# Nanobody mutations against a response regulator

The target is a response regulator, possibly a single domain of it: MVISADNLNLPQASESRRRVLIAEDEILIRMDIADTLREQGWEVVEAGTADDALAVLARDQQLEMVLTDVHMPGSHTGLDLARMVKQSYRHIKVAVMSGQHRPSDDDRNLFDLFLQKPVPNIVSALSPLADNIDD

The starting nanobody (VHH), numbered sequentially along its chain, is: EVQLLESGGGEVQPGGSLRLSCAASGFTSSDDIQHWYRQAPGKQREWVSTIFPNGFAVYAESVKGRFTISRDNAKNTLYLQMSSLRAEDTAVYYCARATPENPRRPVWGQGTLVTVKP

Predicted complex (target, then binder):
């Protein structure tokens, strides 16, 4: 790979705006997901709690997607985070992941995608939602 | 278009308290996202706090535990209760309000000055 002034073009594949907030309290899981997505050109912001994720949402004007674990420590759950995104950021897509949680009817409207952990190919799982095919 | 007007700024001693208000006029929605920002002299504007439509509030680390954001939807007014004020809290404080459809394009108030005397 050649490193040059033309490398200014590489970061700007971001016209697709694949910028995701990952809310996951287990640092190794979060790092693995984040690294995998970054290798594919995604911009990733990480949060270890739903409260930190909400603070990111409040100030980050470029987010297009939230991926959250259902169960996290703190004042708010991942489902609380999902609810806030659906209510307050109508253009942001929400994916929820869990090892054990099954969506209830009450929770079904809080997310666009549910992922059962482990997610063997997070890029393939999230890409259709990020593209929203044309959106 | 909504218009925002802050009030309640002034001079205060370290350790003191102030309550800022932000009155909204024009068309508003209870689904709006409401924020406080501040800008110290010579510095970039920084985020202070946000309250979401359901009442959840988040804070910058520098103010957590000392500031409380709240609102009264019937009065179309956003509040910032500031306590344990420090010299570094000296800034012009701005409220901002955005719709869920356009969360990245808030309407801004004119600002109110808070001065914490050394």
């Amino acid at each position: 790979m050649v490193i040059s002034a033309d490398n200014l073009n590489l970061p700007q594949a971001s016209e697709s705006r694949r910028r995701v907030l990952i809310a996951e309290d287990e640092i190794l899981i979060r790092m693995d997901i984040a690294d995998t997505l970054r290798e594919q050109g995604w911009e990733v912001v990480e949060a270890g709690t739903a409260d930190d994720a909400l603070a990111v949402l409040a100030r980050d004007q470029q987010l297009e997607m939230v991926l959250t674990d259902v169960h996290m420590p703190g004042s708010h759950t991942g489902l609380d985070l999902a609810r806030m995104v659906k209510q307050s950021y109508r253009h942001i897509k929400v994916a929820v992941m869990s090892g054990q949680h099954r969506p209830s009817d009450d929770d079904r409207n809080l997310f666009d995608l549910f992922l059962q952990k482990p997610v063997p190919n997070i890029v393939s799982a999230l890409s259709p939602l990020a593209d929203n095919i044309d959106d | 278009e909504v218009q925002l007007l802050e009030s309640g700024g002034g001079e205060v001693q370290p350790g003191g308290s102030l309550r800022l208000s932000c009155a909204a006029s024009g068309f508003t929605s209870s689904d709006d996202i409401q924020h406080w920002y501040r800008q110290a002299p010579g510095k970039q504007r920084e985020w202070v706090s946000t309250i979401f439509p359901n009442g959840f509030a988040v804070y910058a680390e520098s103010v957590k535990g000392r500031f409380t954001i709240s609102r009264d939807n019937a009065k179309n007014t956003l509040y910032l209760q500031m306590s344990s004020l420090r010299a570094e809290d000296t800034a012009v404080y701005y409220c901002a309000r955005a719709t869920p459809e356009n969360p990245r394009r808030p309407v801004w108030g004119q600002g109110t000055l808070v001065t914490v005397k050394p």

Every structure here is a computed model, and every binding outcome is a prediction drawn from it rather than a measurement.

## P106→R

With P106→R in CDR3, the nanobody is predicted to bind more weakly than the starting design. The proline has no steady contact with the target, whereas the arginine reaches target Q61, so the contacts do not explain the decline. The starting design remains the template, meaning the best design so far, on which each variant is built and against which it is judged.

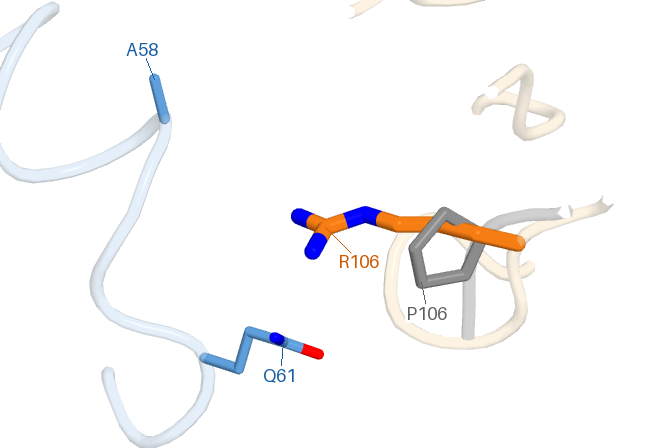
P106→R beside target A58 and Q61, with the old side chain in gray, the new one in orange and target residues in blue. These views use one predicted model apiece and draw its polar contacts as dashes; the discussion ignores those that don't recur across predictions.

## G55→D

G55→D in CDR2 leaves predicted binding about the same. Neither glycine nor aspartate holds a contact with the target here. The neighboring binder residue N54 gains a hydrogen bond to target Q87, without evident benefit, and the mutation is not kept.

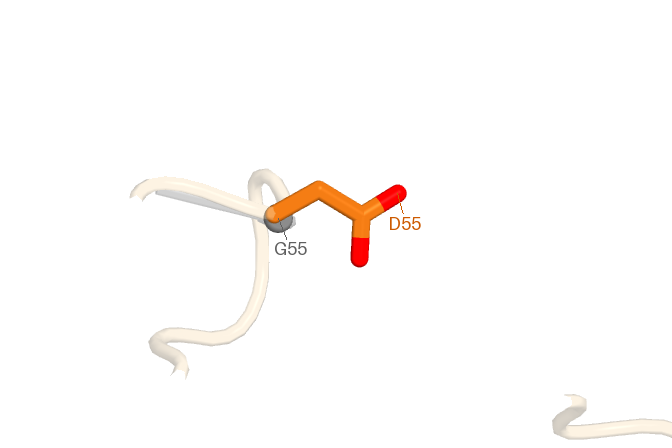
G55→D, with no target residue near enough to be drawn.

## D31→A + R104→F

The variant D31→A + R104→F is predicted to bind about as tightly as the template. In CDR1, alanine gives up the aspartate's salt bridge to target R90. In CDR3, phenylalanine loses the arginine's hydrogen bond to the backbone of target Q61 but lies against target D60, Q61 and Y89. The wider packing may offset the lost polar bonds, although the two mutations cannot be judged separately. The template is unchanged.

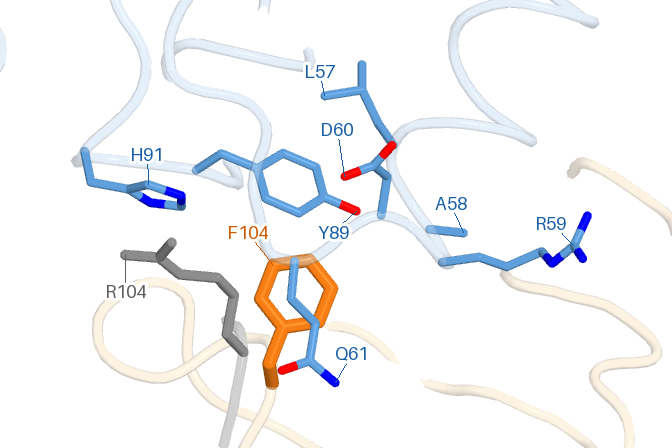
R104→F among target residues including D60, Q61 and Y89.

## P103→Y + P106→R

Combining P103→Y + P106→R gives a variant predicted to bind more tightly. Where binder P103 touches only target Y89, the tyrosine spans target Q61, Y89 and I92 and hydrogen bonds to the backbone of L63. Binder R106 again meets target Q61, and now also donates a hydrogen bond to the backbone of target A58.

Since P106→R alone is unfavorable, the tyrosine is what makes this pair work, plausibly because its ring covers surface that proline cannot reach. Whether the arginine helps once the tyrosine is present is unknown. Both mutations enter the template.

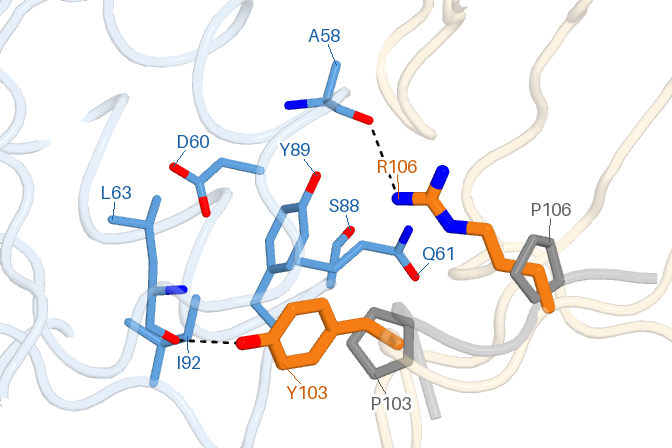
P103→Y + P106→R with target residues including A58, Q61, L63, Y89 and I92.

## I33→H + F52→I

Predicted binding is much weaker with I33→H + F52→I. In the template, binder I33 in CDR1 rests on target S88 and Y89, while binder F52 in CDR2 covers target L54, M84 and Y89. The variant cannot be placed reliably on the target, so its contacts are unknown. A more polar side chain and the loss of the phenyl ring may together suit this largely hydrophobic patch poorly. Neither mutation is kept.

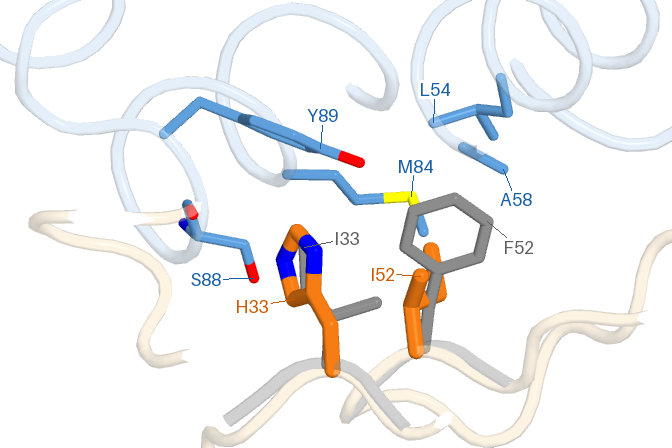
I33→H + F52→I laid onto the earlier design's pose, near target L54, A58, M84, S88 and Y89.

## R104→N

The R104→N variant is predicted to bind more weakly. In the current template, the arginine lies along target Q61 and hydrogen bonds to the backbone of target Q61 and L63. Asparagine still touches Q61 but makes neither bond. Its amide can donate hydrogen bonds, so the likely problem is reach: the side chain is much shorter than arginine's.

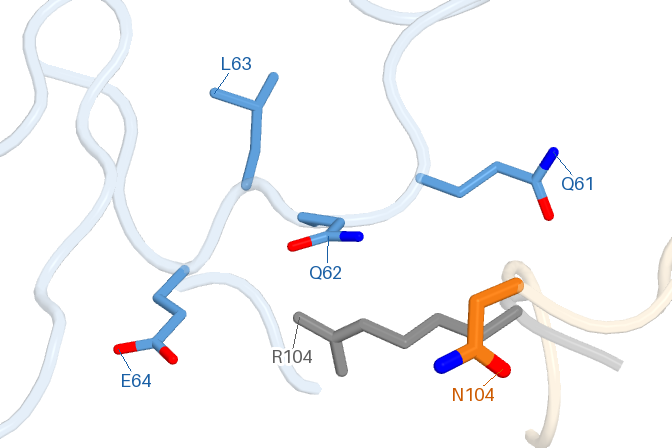
R104→N beside target Q61, Q62, L63 and E64.

## R104→Y

With R104→Y, the nanobody is predicted to bind far more weakly. The tyrosine only grazes target Q61, the arginine's bonds to the target backbone disappear, and binder F56 loses contact with target D51. A rigid ring seems a poor substitute for a flexible donor beside this loop. Phenylalanine is tolerated here in the earlier variant, but that one also carries D31→A and still has prolines at 103 and 106, so the surroundings may matter. R104 stays.

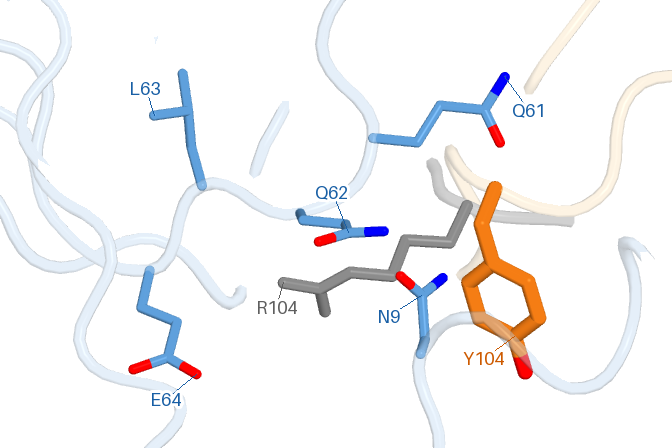
R104→Y with target N9 and the loop from Q61 to E64.

## N54→E + F56→Y

The CDR2 pair N54→E + F56→Y weakens predicted binding. Binder position 54 trades its contact with target M84 for one with Q87. The tyrosine at 56 keeps target H76 and M84 but lacks the phenylalanine's contacts with target D51 and L54, and binder Y103 leaves target Q61. Both mutations add polarity near the hydrophobic M84, which may be the cost, though neither is tested alone. The template keeps its residues.

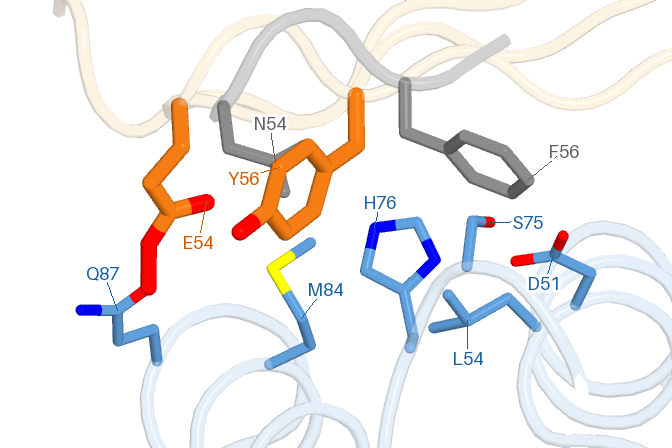
N54→E + F56→Y near target D51, L54, S75, H76, M84 and Q87.

## P53→V + N54→E

P53→V + N54→E is predicted to bind much more weakly than the template. Binder P53 sits against target Q87, whereas valine only brushes Q87 and S88. The glutamate leaves target M84 and forms a salt bridge with target R83 and a hydrogen bond with Q87.

These new bonds look attractive, but exposed polar pairs compete with water and often contribute little. The proline may also hold CDR2 in a useful shape. The loss cannot be assigned to either mutation, and both are dropped.

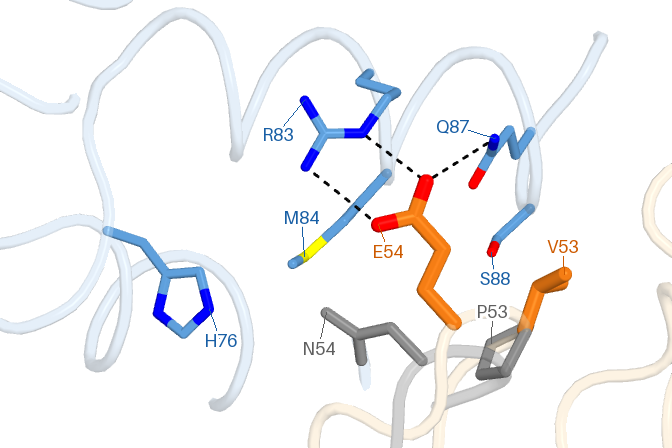
P53→V + N54→E with target H76, R83, M84, Q87 and S88.

## F52→I

On its own, F52→I makes predicted binding far weaker. The isoleucine touches target M84 and S88 but no longer reaches target L54 or Y89. A flat aromatic ring apparently bridges this patch in a way that a shorter, branched side chain cannot, so hydrophobicity alone seems insufficient. This mutation could also account for the result of I33→H + F52→I, leaving the histidine's effect open.

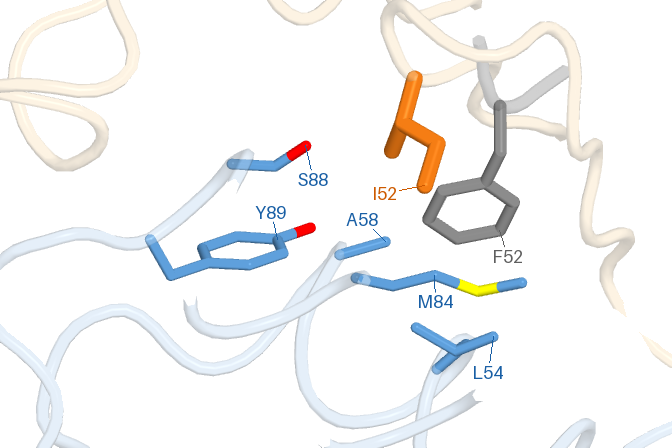
F52→I facing target L54, A58, M84, S88 and Y89.

## V58→I + R104→L

A nanobody carrying V58→I + R104→L is predicted to bind much more weakly. In the template, binder V58 touches target A55 and binder R104 bonds to the backbone of target Q61 and L63. The variant has no dependable modeled position to compare with this. Leucine's side chain cannot donate hydrogen bonds, which fits the losses seen with asparagine and tyrosine at 104, but the extra bulk at binder position 58 may contribute too.

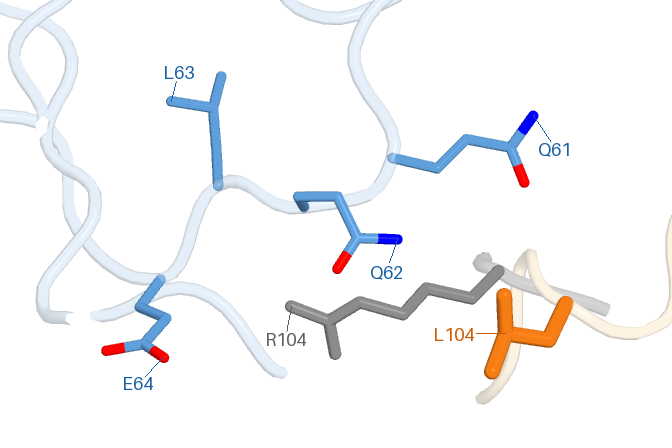
R104→L next to target Q61, Q62, L63 and E64.

## T50→F + E101→L

T50→F + E101→L brings a large drop in predicted binding. In the template, the small binder T50 meets target A58, while binder E101 forms a salt bridge with target R90 and a backbone hydrogen bond to target H91. How the variant sits on the target is uncertain. Phenylalanine may crowd the target helix, and leucine cannot pair with the charge of R90; either could be responsible.

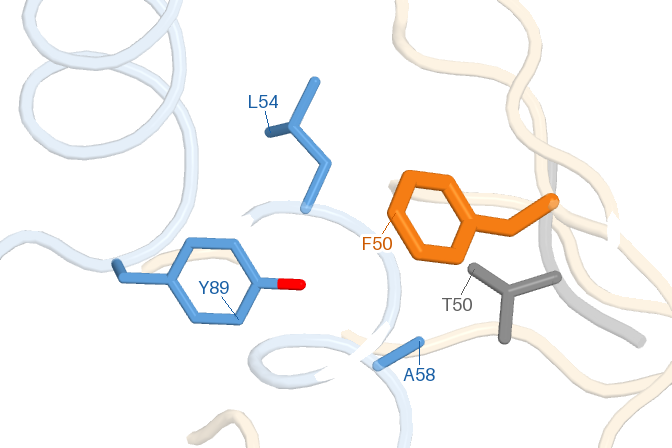
T50→F near target L54, A58 and Y89.

## P100→L

The CDR3 variant P100→L is predicted to bind more weakly. The proline nestles against target S88 and R90, and its backbone hydrogen bonds to that of R90. Leucine retains only the S88 contact, and binder D31 and E101 lose their salt bridges to R90. A new contact between binder F52 and target A58 does not compensate. Proline's rigidity probably positions the loop for its interactions with R90, and it stays in the template.

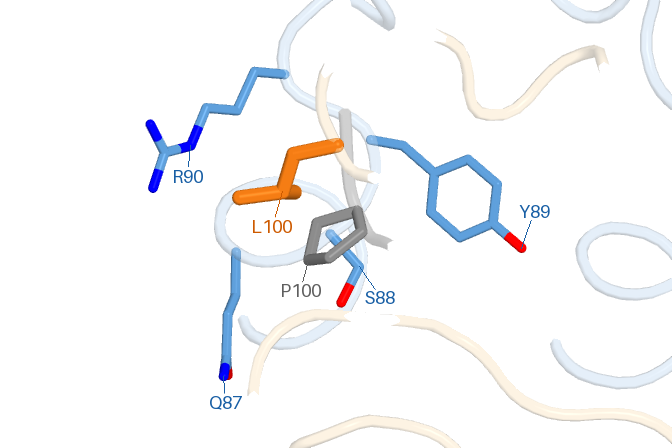
P100→L beside target Q87, S88, Y89 and R90.

## N54→E + Y103→R

For N54→E + Y103→R, the prediction is much weaker binding. This time the glutamate keeps target M84 and adds Q87. The arginine abandons the tyrosine's site at target Q61, Y89 and I92, lying instead against target S88 and H91 and bonding to the S88 backbone. Binder P100 loses its contact with S88 and its backbone bond to target R90, and binder F56 leaves target D51.

The arginine may be displacing its own loop from the target. However, every variant containing N54→E fares worse than its template, so the glutamate may share the blame.

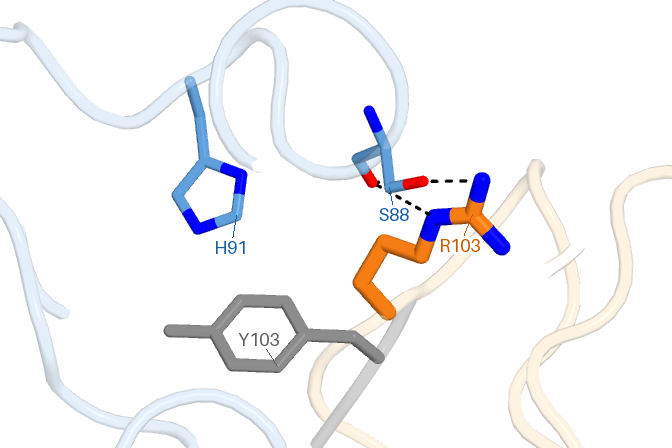
Y103→R near target S88 and H91, with the old binder laid onto the new pose.

## F56→V

With F56→V in CDR2, the nanobody is predicted to bind more tightly. Valine keeps the contacts with target H76 and M84 and gives up those with target D51 and L54. Binder Y103 also loses its contact with target Q61 and its hydrogen bond to the L63 backbone.

The contact changes are all losses and do not explain the gain. A compact hydrophobic side chain may simply fit more easily beside H76 and M84. V56 joins the template.

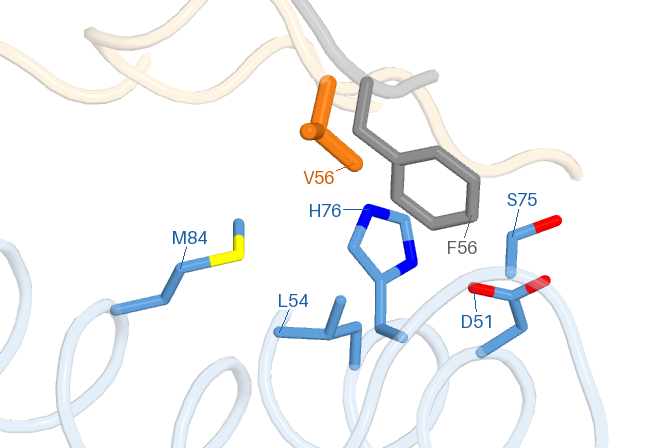
F56→V with target D51, L54, S75, H76 and M84.

## I33→M + F52→Y

I33→M + F52→Y tightens predicted binding. Methionine rests on target S88 and Y89, as isoleucine does. The tyrosine preserves the ring's contacts with target L54, M84 and Y89, adds S88, and forms hydrogen bonds to target Y89 and the backbone of target L54.

A hydroxyl is costly to bury unless it finds partners, and here it does. That makes the tyrosine a plausible source of the gain, but no variant separates it from the methionine. Both are carried into the template.

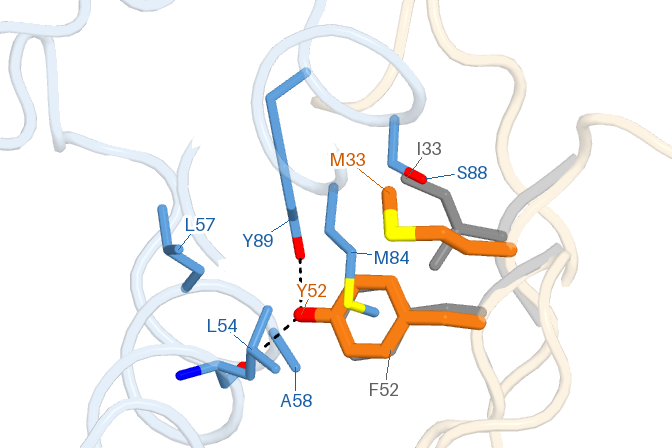
I33→M + F52→Y against target L54, L57, A58, M84, S88 and Y89.

## V58→L

The V58→L variant is predicted to bind more weakly. Leucine touches the same target residues as valine, L54 and A55, while binder N54 loses its contact with target M84. The longer side chain gains no new partner and may nudge CDR2 away from the target. Valine is retained.

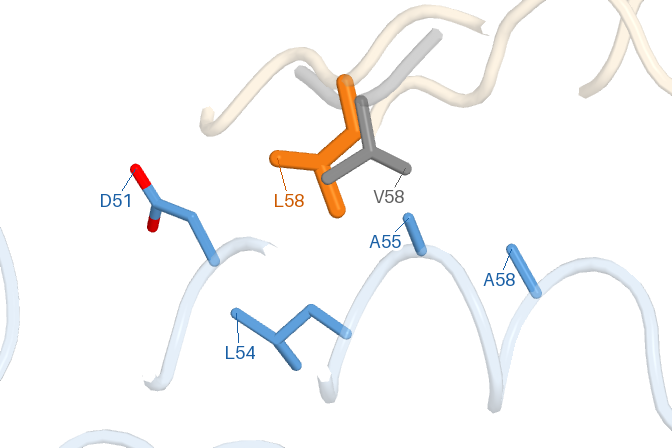
V58→L beside target D51, L54, A55 and A58.

## M33→W + T50→M

With M33→W + T50→M, the nanobody is predicted to bind far more weakly. Tryptophan still meets target S88 and Y89, and the methionine at 50 still meets target A58. The losses lie elsewhere: binder N54 leaves target M84, and binder P100 loses both target S88 and its backbone bond to R90. One or both of the larger side chains probably prop the interface apart, and neither is kept.

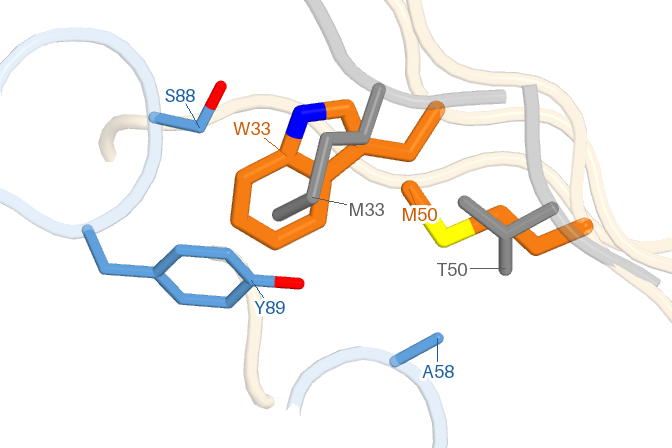
M33→W + T50→M with target A58, S88 and Y89.

## I33→M + F52→Y + F56→V + P103→Y + P106→R

The best design carries these five mutations. It is predicted to bind much more tightly than the starting nanobody, and its interface is modeled with confidence.

Its sequence is: EVQLLESGGGEVQPGGSLRLSCAASGFTSSDDMQHWYRQAPGKQREWVSTIYPNGVAVYAESVKGRFTISRDNAKNTLYLQMSSLRAEDTAVYYCARATPENYRRRVWGQGTLVTVKP

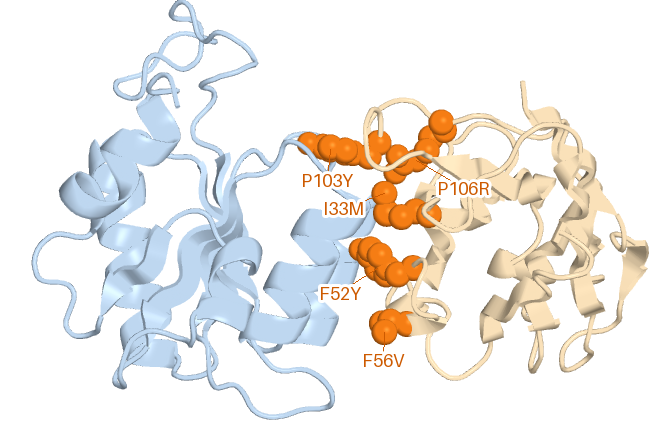
The whole final complex, with the target in pale blue, the binder in pale orange and the side chains that differ from the start as orange spheres.

Against the target patch formed by L54, M84, S88 and Y89, the predictions favor an aromatic ring at binder position 52, best seen as tyrosine together with methionine at 33. Around it they favor compact binder side chains: T50 against target A58, N54 against M84, V56 against H76 and M84, and V58 against target L54 and A55. Binder framework residue W47 covers target A55, A58 and R59, though no variant tests it.

Along the target's loops, the predictions favor a CDR3 with proline at 100 and glutamate at 101 to engage target R90, tyrosine at 103 to cover target Y89, H91 and I92, and the long donor side chain of arginine at 104 to reach the backbone of target Q61 and L63. Arginine at 106 is supported only in the company of Y103.

The predictions disfavor removing the ring at binder position 52, replacing P100 with leucine, giving up R104 in this CDR3, and lengthening V58. Variants with bulky residues at 33 or 50, or glutamate at 54, also fare poorly, although that evidence comes only from paired mutations. Overall, the models favor an aromatic center, modest side chains around it and hydrogen bonds to the target's backbone over added bulk or extra contacts alone.